# Designing a minibinder against HesB

The target was the Fe-S cluster assembly protein HesB from Propionibacteriales.

Target sequence: MLALTENVTEIVKHLTDEVPAVAGIRIATEPDGQSLSVSPADQAAPTDQVIEQDGATVYVDESATALLDDKVLDGGVDAEGNIEFALGQQA

Starting binder sequence: QSRRERLREIQRRMREEMERKIDEYEEDEEENATFIFEYRGDKGTHRVRLEFKGVALKNRRVRRIFVALAAALMVAMAQ

Computed backbone of the complex, before any changes:
Amino acid sequence: MLALTENVTEIVKHLTDEVPAVAGIRIATEPDGQSLSVSPADQAAPTDQVIEQDGATVYVDESATALLDDKVLDGGVDAEGNIEFALGQQA
Amino acid sequence: QSRRERLREIQRRMREEMERKIDEYEEDEEENATFIFEYRGDKGTHRVRLEFKGVALKNRRVRRIFVALAAALMVAMAQ
């Protein structure tokens, strides 16, 4: 299951607090394995993996689960104040 | 060390380009928008689709969050 750092869960909670119509982040792939889709989402699709952590919600499409199962999503703010993310390997 | 720095710079350039393209889009509060970005890496061409619906598209912070996420995912896929 995709792991989320505290940095990411805080960013997601801030997002959903600021824009109540958004319930979380959705990540999907297309079957070709070369395309990702990322979107704000108001609900899970029927077969999504639902990750709920510290009040943050991330939906992972069934086709994306295999790509993300061994990953960790980290985030933060760079020196210029911009939000940034990084995808890394779980130990 | 310099490889990690190069990847961060590529990611930053992608984010800035995505932001510029989305900022040029003329918004309508009732209009959904989809943006498709491509990156040619060593293993082939990778695509990320950003899809915005309704009020999410109007919020600049929402756009910046998802552009940053899209850039990171694209770089990760290209490796």
């Amino acid at each position: 299951m995709l792991a989320l750092t505290e940095n990411v869960t805080e960013i997601v909670k801030h997002l959903t607090d600021e824009v109540p119509a958004v319930a979380g982040i959705r990540i999907a792939t297309e079957p070709d394995g070369q395309s990702l889709s990322v979107s704000p989402a108001d609900q899970a699709a029927p077969t999504d993996q639902v990750i709920e952590q510290d009040g943050a919600t991330v939906y992972v499409d069934e086709s994306a689960t295999a790509l993300l199962d061994d990953k960790v999503l980290d985030g933060g703010v760079d020196a210029e104040g911009n939000i940034e993310f990084a995808l890394g390997q779980q130990a | 060390q310099s490889r990690r720095e190069r990847l961060r710079e590529i990611q930053r350039r992608m984010r800035e380009e995505m932001e510029r393209k989305i900022d040029e889009y003329e918004e309508d509060e009732e209009e959904n928008a989809t943006f498709i970005f491509e990156y040619r890496g060593d293993k082939g061409t990778h695509r990320v689709r950003l899809e915005f619906k309704g009020v999410a598209l109007k919020n600049r912070r929402v756009r910046r969050i998802f552009v940053a996420l899209a850039a990171a995912l694209m770089v990760a896929m290209a490796q």

All structures and binding outcomes here are computational predictions, not laboratory measurements.

## Around the start of helix 3

The first variant made Ala56Met/Arg61Tyr in the starting binder, the initial reference. Ala56, in helix 2, rested on the target's Pro40, while Arg61, in helix 3, formed a salt bridge with the target's Glu18. Predicted binding hardly moved, and the reference stayed. Met56 added the target's Val22, and Tyr61 lay against its His14, Leu15 and Ile83, hydrogen bonding to His14 and the Ile11 backbone. These gains may have been offset by the lost salt bridge.

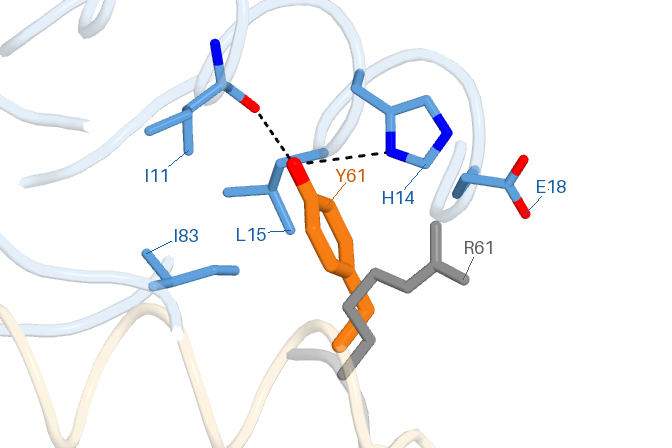
Arg61Tyr, with the old side chain gray, the new one orange, and target residues including His14, Leu15 and Glu18 blue. Throughout, dashed lines are the polar contacts of just the one model drawn; the text counts only contacts that most of the models share.

Asn59Ser shortened a loop residue that touched the target's Val19. It ranked level with the reference and was set aside. Ser59 hydrogen bonded to the target's Glu18 instead, apparently an even trade.

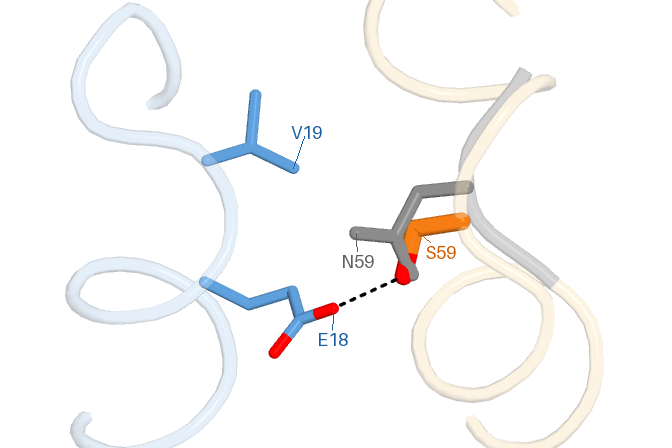
Asn59Ser beside the target's Glu18 and Val19.

Val62Leu enlarged a helix 3 residue that sat against the target's Leu15. There was no clear predicted change, so valine stayed. Leucine also reached the target's Val19 and Pro40, and the contacts do not explain why this brought no benefit.

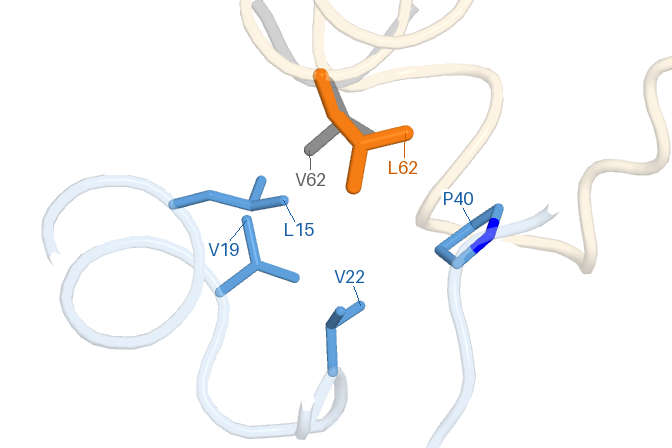
Val62Leu with the target's Leu15, Val19, Val22 and Pro40.

## Helix 3 and the neighboring strand

Leu69Phe/Ala70Tyr put two aromatic rings in helix 3. Leu69 had nestled among the target's Ile25, Val38, Leu73 and Phe85, while Ala70 only grazed Val38. The result was a large predicted loss, and the pair was dropped. The binder could not be placed reliably, leaving its new contacts unknown. Crowding by either ring, or both, is a plausible cause.

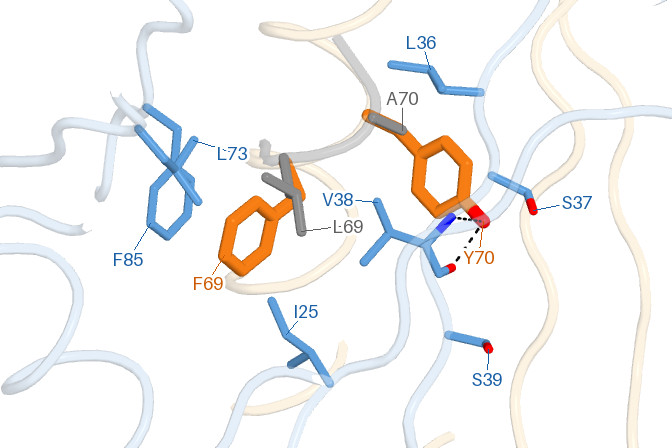
Leu69Phe/Ala70Tyr with target residues including Ile25, Val38, Leu73 and Phe85.

Next came Arg49Lys/Met77Leu. Arg49, in strand 2, made backbone hydrogen bonds to the target's Leu36 and Val38 and a salt bridge to its Glu30. Met77, in helix 3, touched the target's Gln34 and Leu36. The ranking was essentially unchanged, as was the reference. Lysine preserved the strand pairing and salt bridge, and Leu77 still met Leu36, so both swaps were probably too conservative to matter.

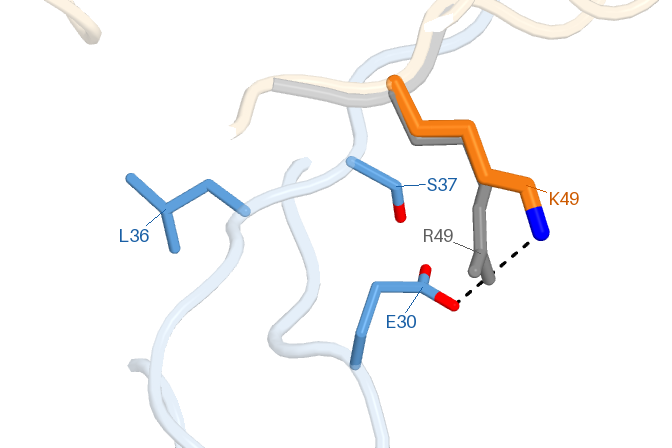
Arg49Lys near the target's Glu30, Leu36 and Ser37.

Glu51Asp/Ala70Val changed two neighbors of the target's Val38: Glu51 bonded to it through the strand 2 backbone, and Ala70 brushed it. This variant was predicted to bind about as well as the reference and was not kept. Asp51 retained the bond, which needs no particular side chain, and Val70 found no lasting partner. Elsewhere, the binder's Gln11 and Arg47 lost hydrogen bonds while its Val48 gained packing, perhaps in compensation.

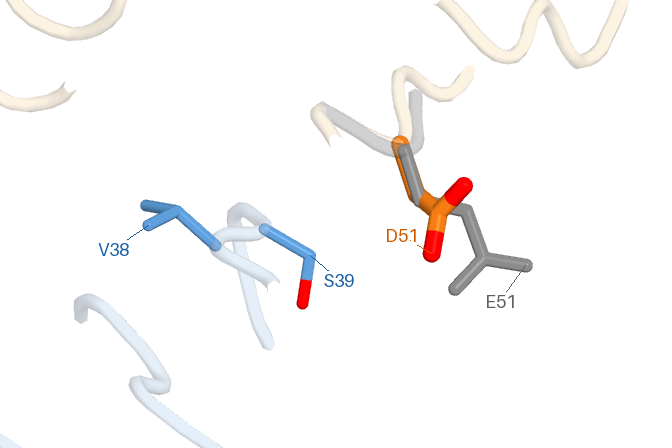
Glu51Asp alongside the target's Val38 and Ser39.

Asp42Pro/Arg61Leu altered a binder loop residue with no stable target contact and the arginine paired with the target's Glu18. Neither a predicted gain nor a loss followed, and the reference stood. Pro42 stayed off the interface, while Leu61 leaned on the target's His14 and Glu18. As with tyrosine, packing seemed able to stand in for the salt bridge.

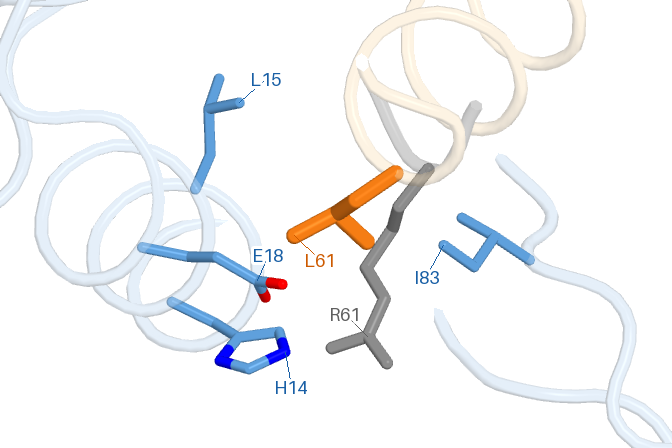
Arg61Leu among the target's His14, Leu15, Glu18 and Ile83.

Arg49Lys/Ala76Leu combined the earlier swap opposite the target's Glu30 with a larger residue late in helix 3, where Ala76 touched the target's Leu87. The pair ranked better and became the reference. Lys49 kept arginine's contacts, and Leu76 extended to the target's Leu67 and Lys71 as well as Leu87. Fuller coverage of this largely nonpolar patch is the likelier explanation, though neither mutation was tested alone.

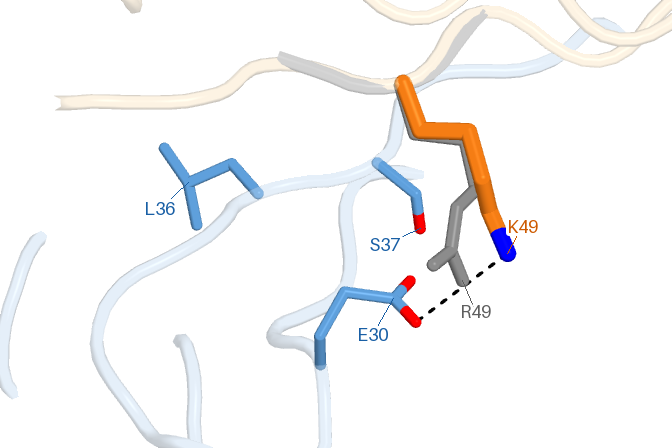
Arg49Lys with the target's Glu30, Leu36 and Ser37.

## The middle of helix 3

Phe66Ile removed a ring that lay against the target's Leu15, Ile25, Val38, Ser39 and Pro40. It was predicted to strengthen binding and was carried forward. Isoleucine held all those partners except Leu15, while the binder's Leu69 gained the target's Ile27 and its Val62 gained Pro40. The smaller side chain may have let the helix settle more snugly, outweighing the loss of the Arg61 salt bridge.

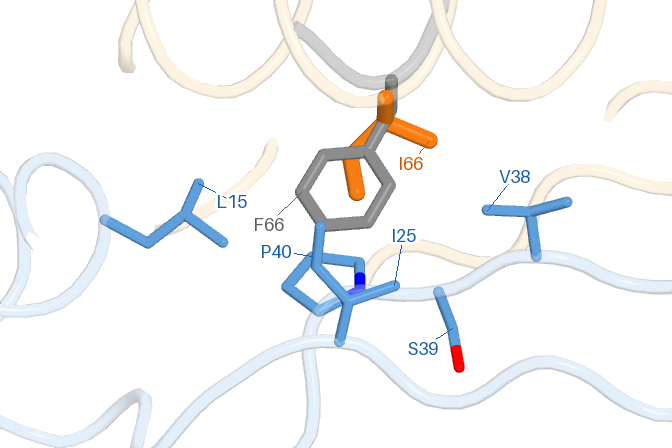
Phe66Ile against the target's Leu15, Ile25, Val38, Ser39 and Pro40.

Ile66Leu/Ala68Gly reshaped that isoleucine and removed the methyl group that Ala68 set against the target's Ile83 and Phe85. The variant ranked worse and was discarded. Leu66 lost the target's Ile25 and Val38, and Gly68 scarcely reached alanine's former partners. Thinner packing at either site could be responsible, as could glycine's tendency to destabilize helices.

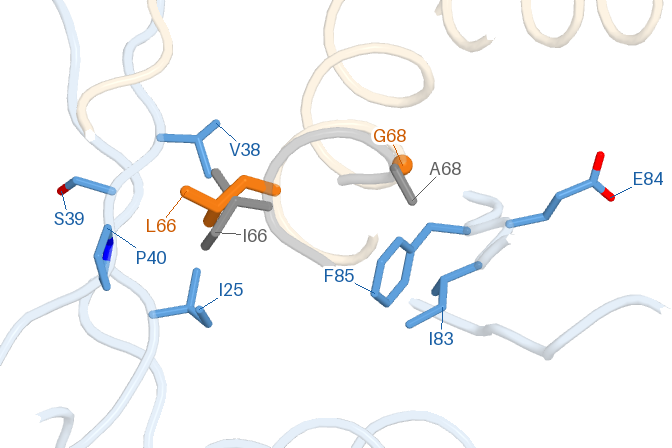
Ile66Leu/Ala68Gly with target residues including Ile25, Val38, Ile83 and Phe85.

Lys49Gln/Ala70Leu changed a strand residue paired with the target's Leu36 and Val38, and the alanine at the fringe of Val38. Predicted binding weakened sharply, so the reference held. Gln49 kept the backbone bonds, and Leu70 pressed on Leu36 and Val38, but the binder's Asn59, Val62 and Ile66 each lost contacts. Position 70 may have room for valine but not for leucine or tyrosine, although none was tried in isolation.

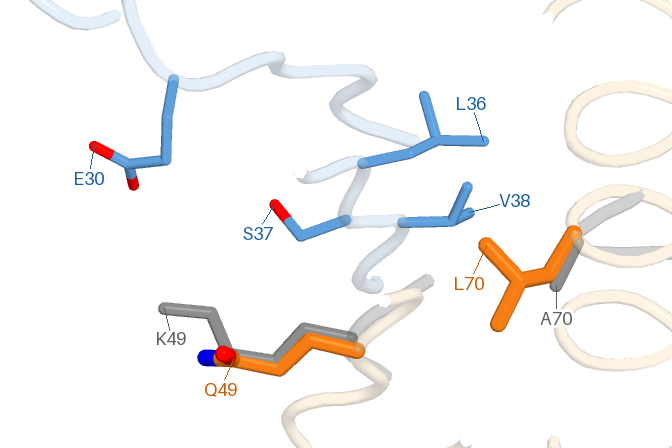
Lys49Gln/Ala70Leu beside the target's Glu30, Leu36, Ser37 and Val38.

## Helix 1, the loop and strand 2

Ile10Leu changed a helix 1 residue that had no persistent contact with HesB. The ranking held steady, and the mutation was not retained. Leucine made no such contact either, which probably explains the indifference, although the binder's Arg61 regained its salt bridge.

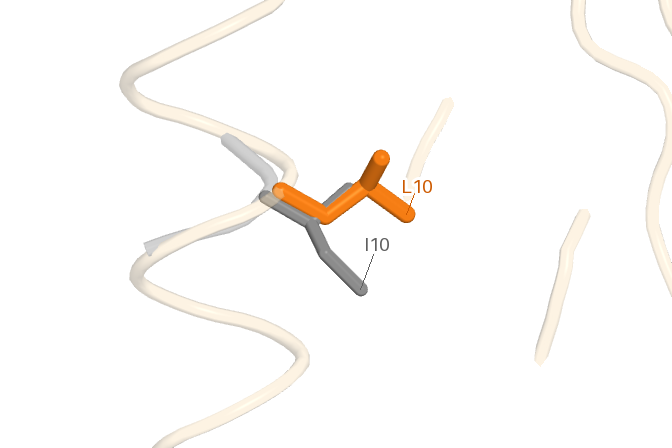
Ile10Leu, with no target residue near enough to draw.

Asn59Ser returned on the current reference, where Asn59 hydrogen bonded to the target's Glu18 and touched both Glu18 and Val19. Predicted binding was again much the same, and asparagine stayed. Serine gave up the packing but kept the hydrogen bond, suggesting that either small polar residue could serve.

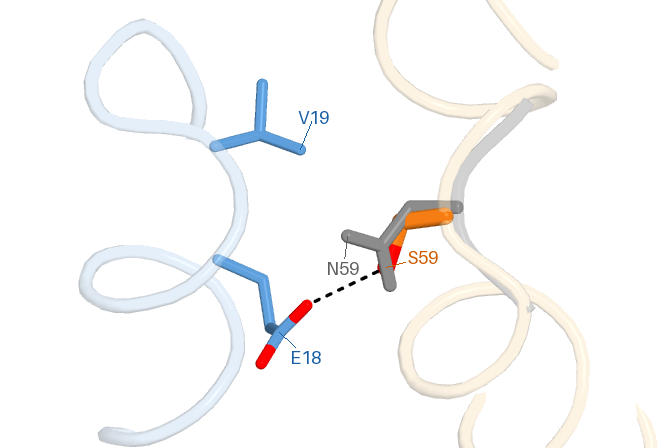
Asn59Ser next to the target's Glu18 and Val19.

Lys49Glu/Leu50Ile reversed a charge in strand 2, where Lys49 paired with the target's strand and touched its Ser37, and replaced a leucine that skimmed its Val38. The variant roughly tied with the reference and was left behind. Glu49 made the same contacts as lysine, which suggests that the backbone mattered more than the charge here.

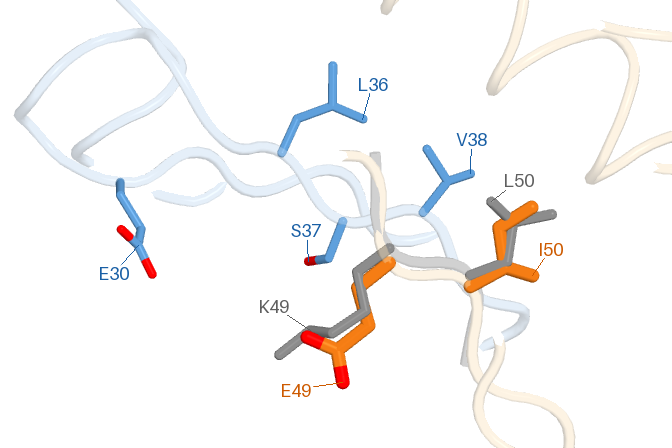
Lys49Glu/Leu50Ile with the target's Glu30, Leu36, Ser37 and Val38.

## Facing the target's Phe85

Ala68Leu/Leu69Met altered adjacent helix 3 residues. Ala68 faced the target's Ile83 and Phe85, and Leu69 sat among its Ile25, Ile27, Val38, Leu73 and Phe85. A predicted loss kept the pair out of the reference. Both new residues retained those partners, but the binder's Arg47 and Asn59 lost hydrogen bonds, and its Glu51 approached the target's like-charged Glu30. The longer side chains may have shifted the binder.

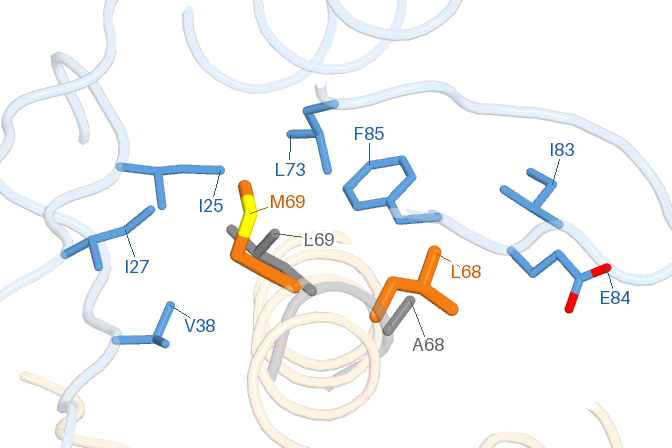
Ala68Leu/Leu69Met amid target residues including Ile25, Ile27, Ile83 and Phe85.

Ala68Val changed only the alanine facing the target's Ile83 and Phe85. It was predicted to weaken binding and was dropped. Val68 traded Ile83 for the target's Glu84, and the binder's Arg15, Asn59 and Val62 lost packing. Together with the glycine and leucine variants, this suggests a space sized for alanine's methyl group.

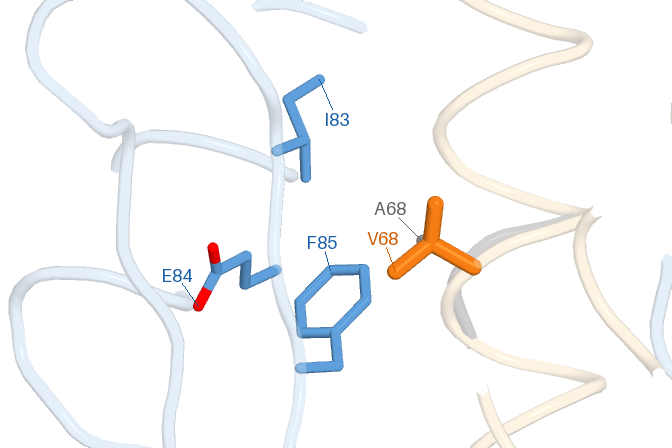
Ala68Val facing the target's Ile83, Glu84 and Phe85.

## Beside the target's Gln34 loop

His46Tyr/Ala78Met replaced a strand 2 histidine that only just reached the target's Gln34, and a helix 3 alanine with no steady partner on HesB. It brought a predicted gain and became the reference. Tyr46 lay against Gln34, which also formed hydrogen bonds with the backbones of the binder's Lys43 and Thr45, though some strand contacts were lost farther along. Met78 stayed off the interface. The ring may have steadied the target's loop, but an indirect contribution from methionine cannot be excluded.

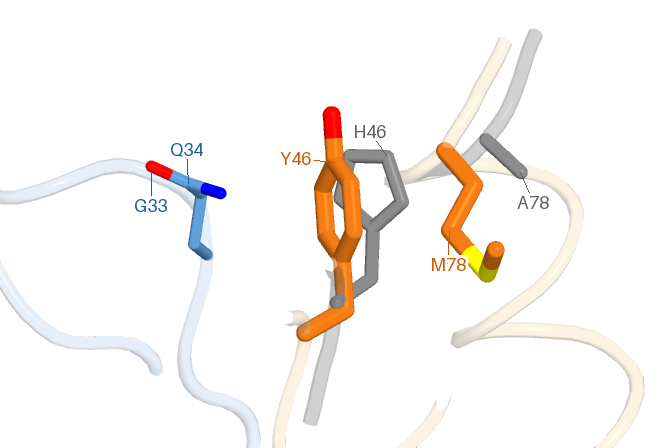
His46Tyr/Ala78Met with the target's Gly33 and Gln34.

## The whole interface

The best design carried His46Tyr/Arg49Lys/Phe66Ile/Ala76Leu/Ala78Met. It ranked far better than the start, with a confidently predicted interface.

Final binder sequence: QSRRERLREIQRRMREEMERKIDEYEEDEEENATFIFEYRGDKGTYRVKLEFKGVALKNRRVRRIIVALAAALMVLMMQ

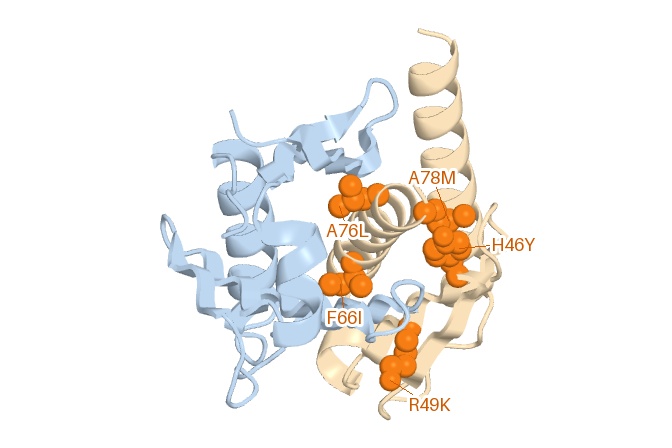
The final complex, with HesB pale blue, the binder pale orange, and side chains that differ from the start as orange spheres.

The predictions favor a hydrophobic helix beside a strand that pairs with the target's Gln34, Leu36 and Val38. That pairing runs through the backbones of binder residues 47 and 49, and position 49 tolerated either charge. Tyrosine at 46, against the target's Gln34, was part of a predicted gain.

On the helix, the binder's Ile65, Ile66, Leu69 and Leu73 cover a nonpolar surface that includes the target's Leu15, Ile25, Ile27, Val38 and Phe85. Fit appears to count for more than bulk: the predictions prefer isoleucine to phenylalanine at 66 and alanine to valine at 68, while a larger leucine at 76 accompanied a gain. Binder positions 56, 59, 61 and 62 were more forgiving.

The predictions argue against replacing the binder's Ala68. Less certainly, because the mutations came in pairs, they also disfavor replacing Leu69 or putting anything larger than valine at position 70.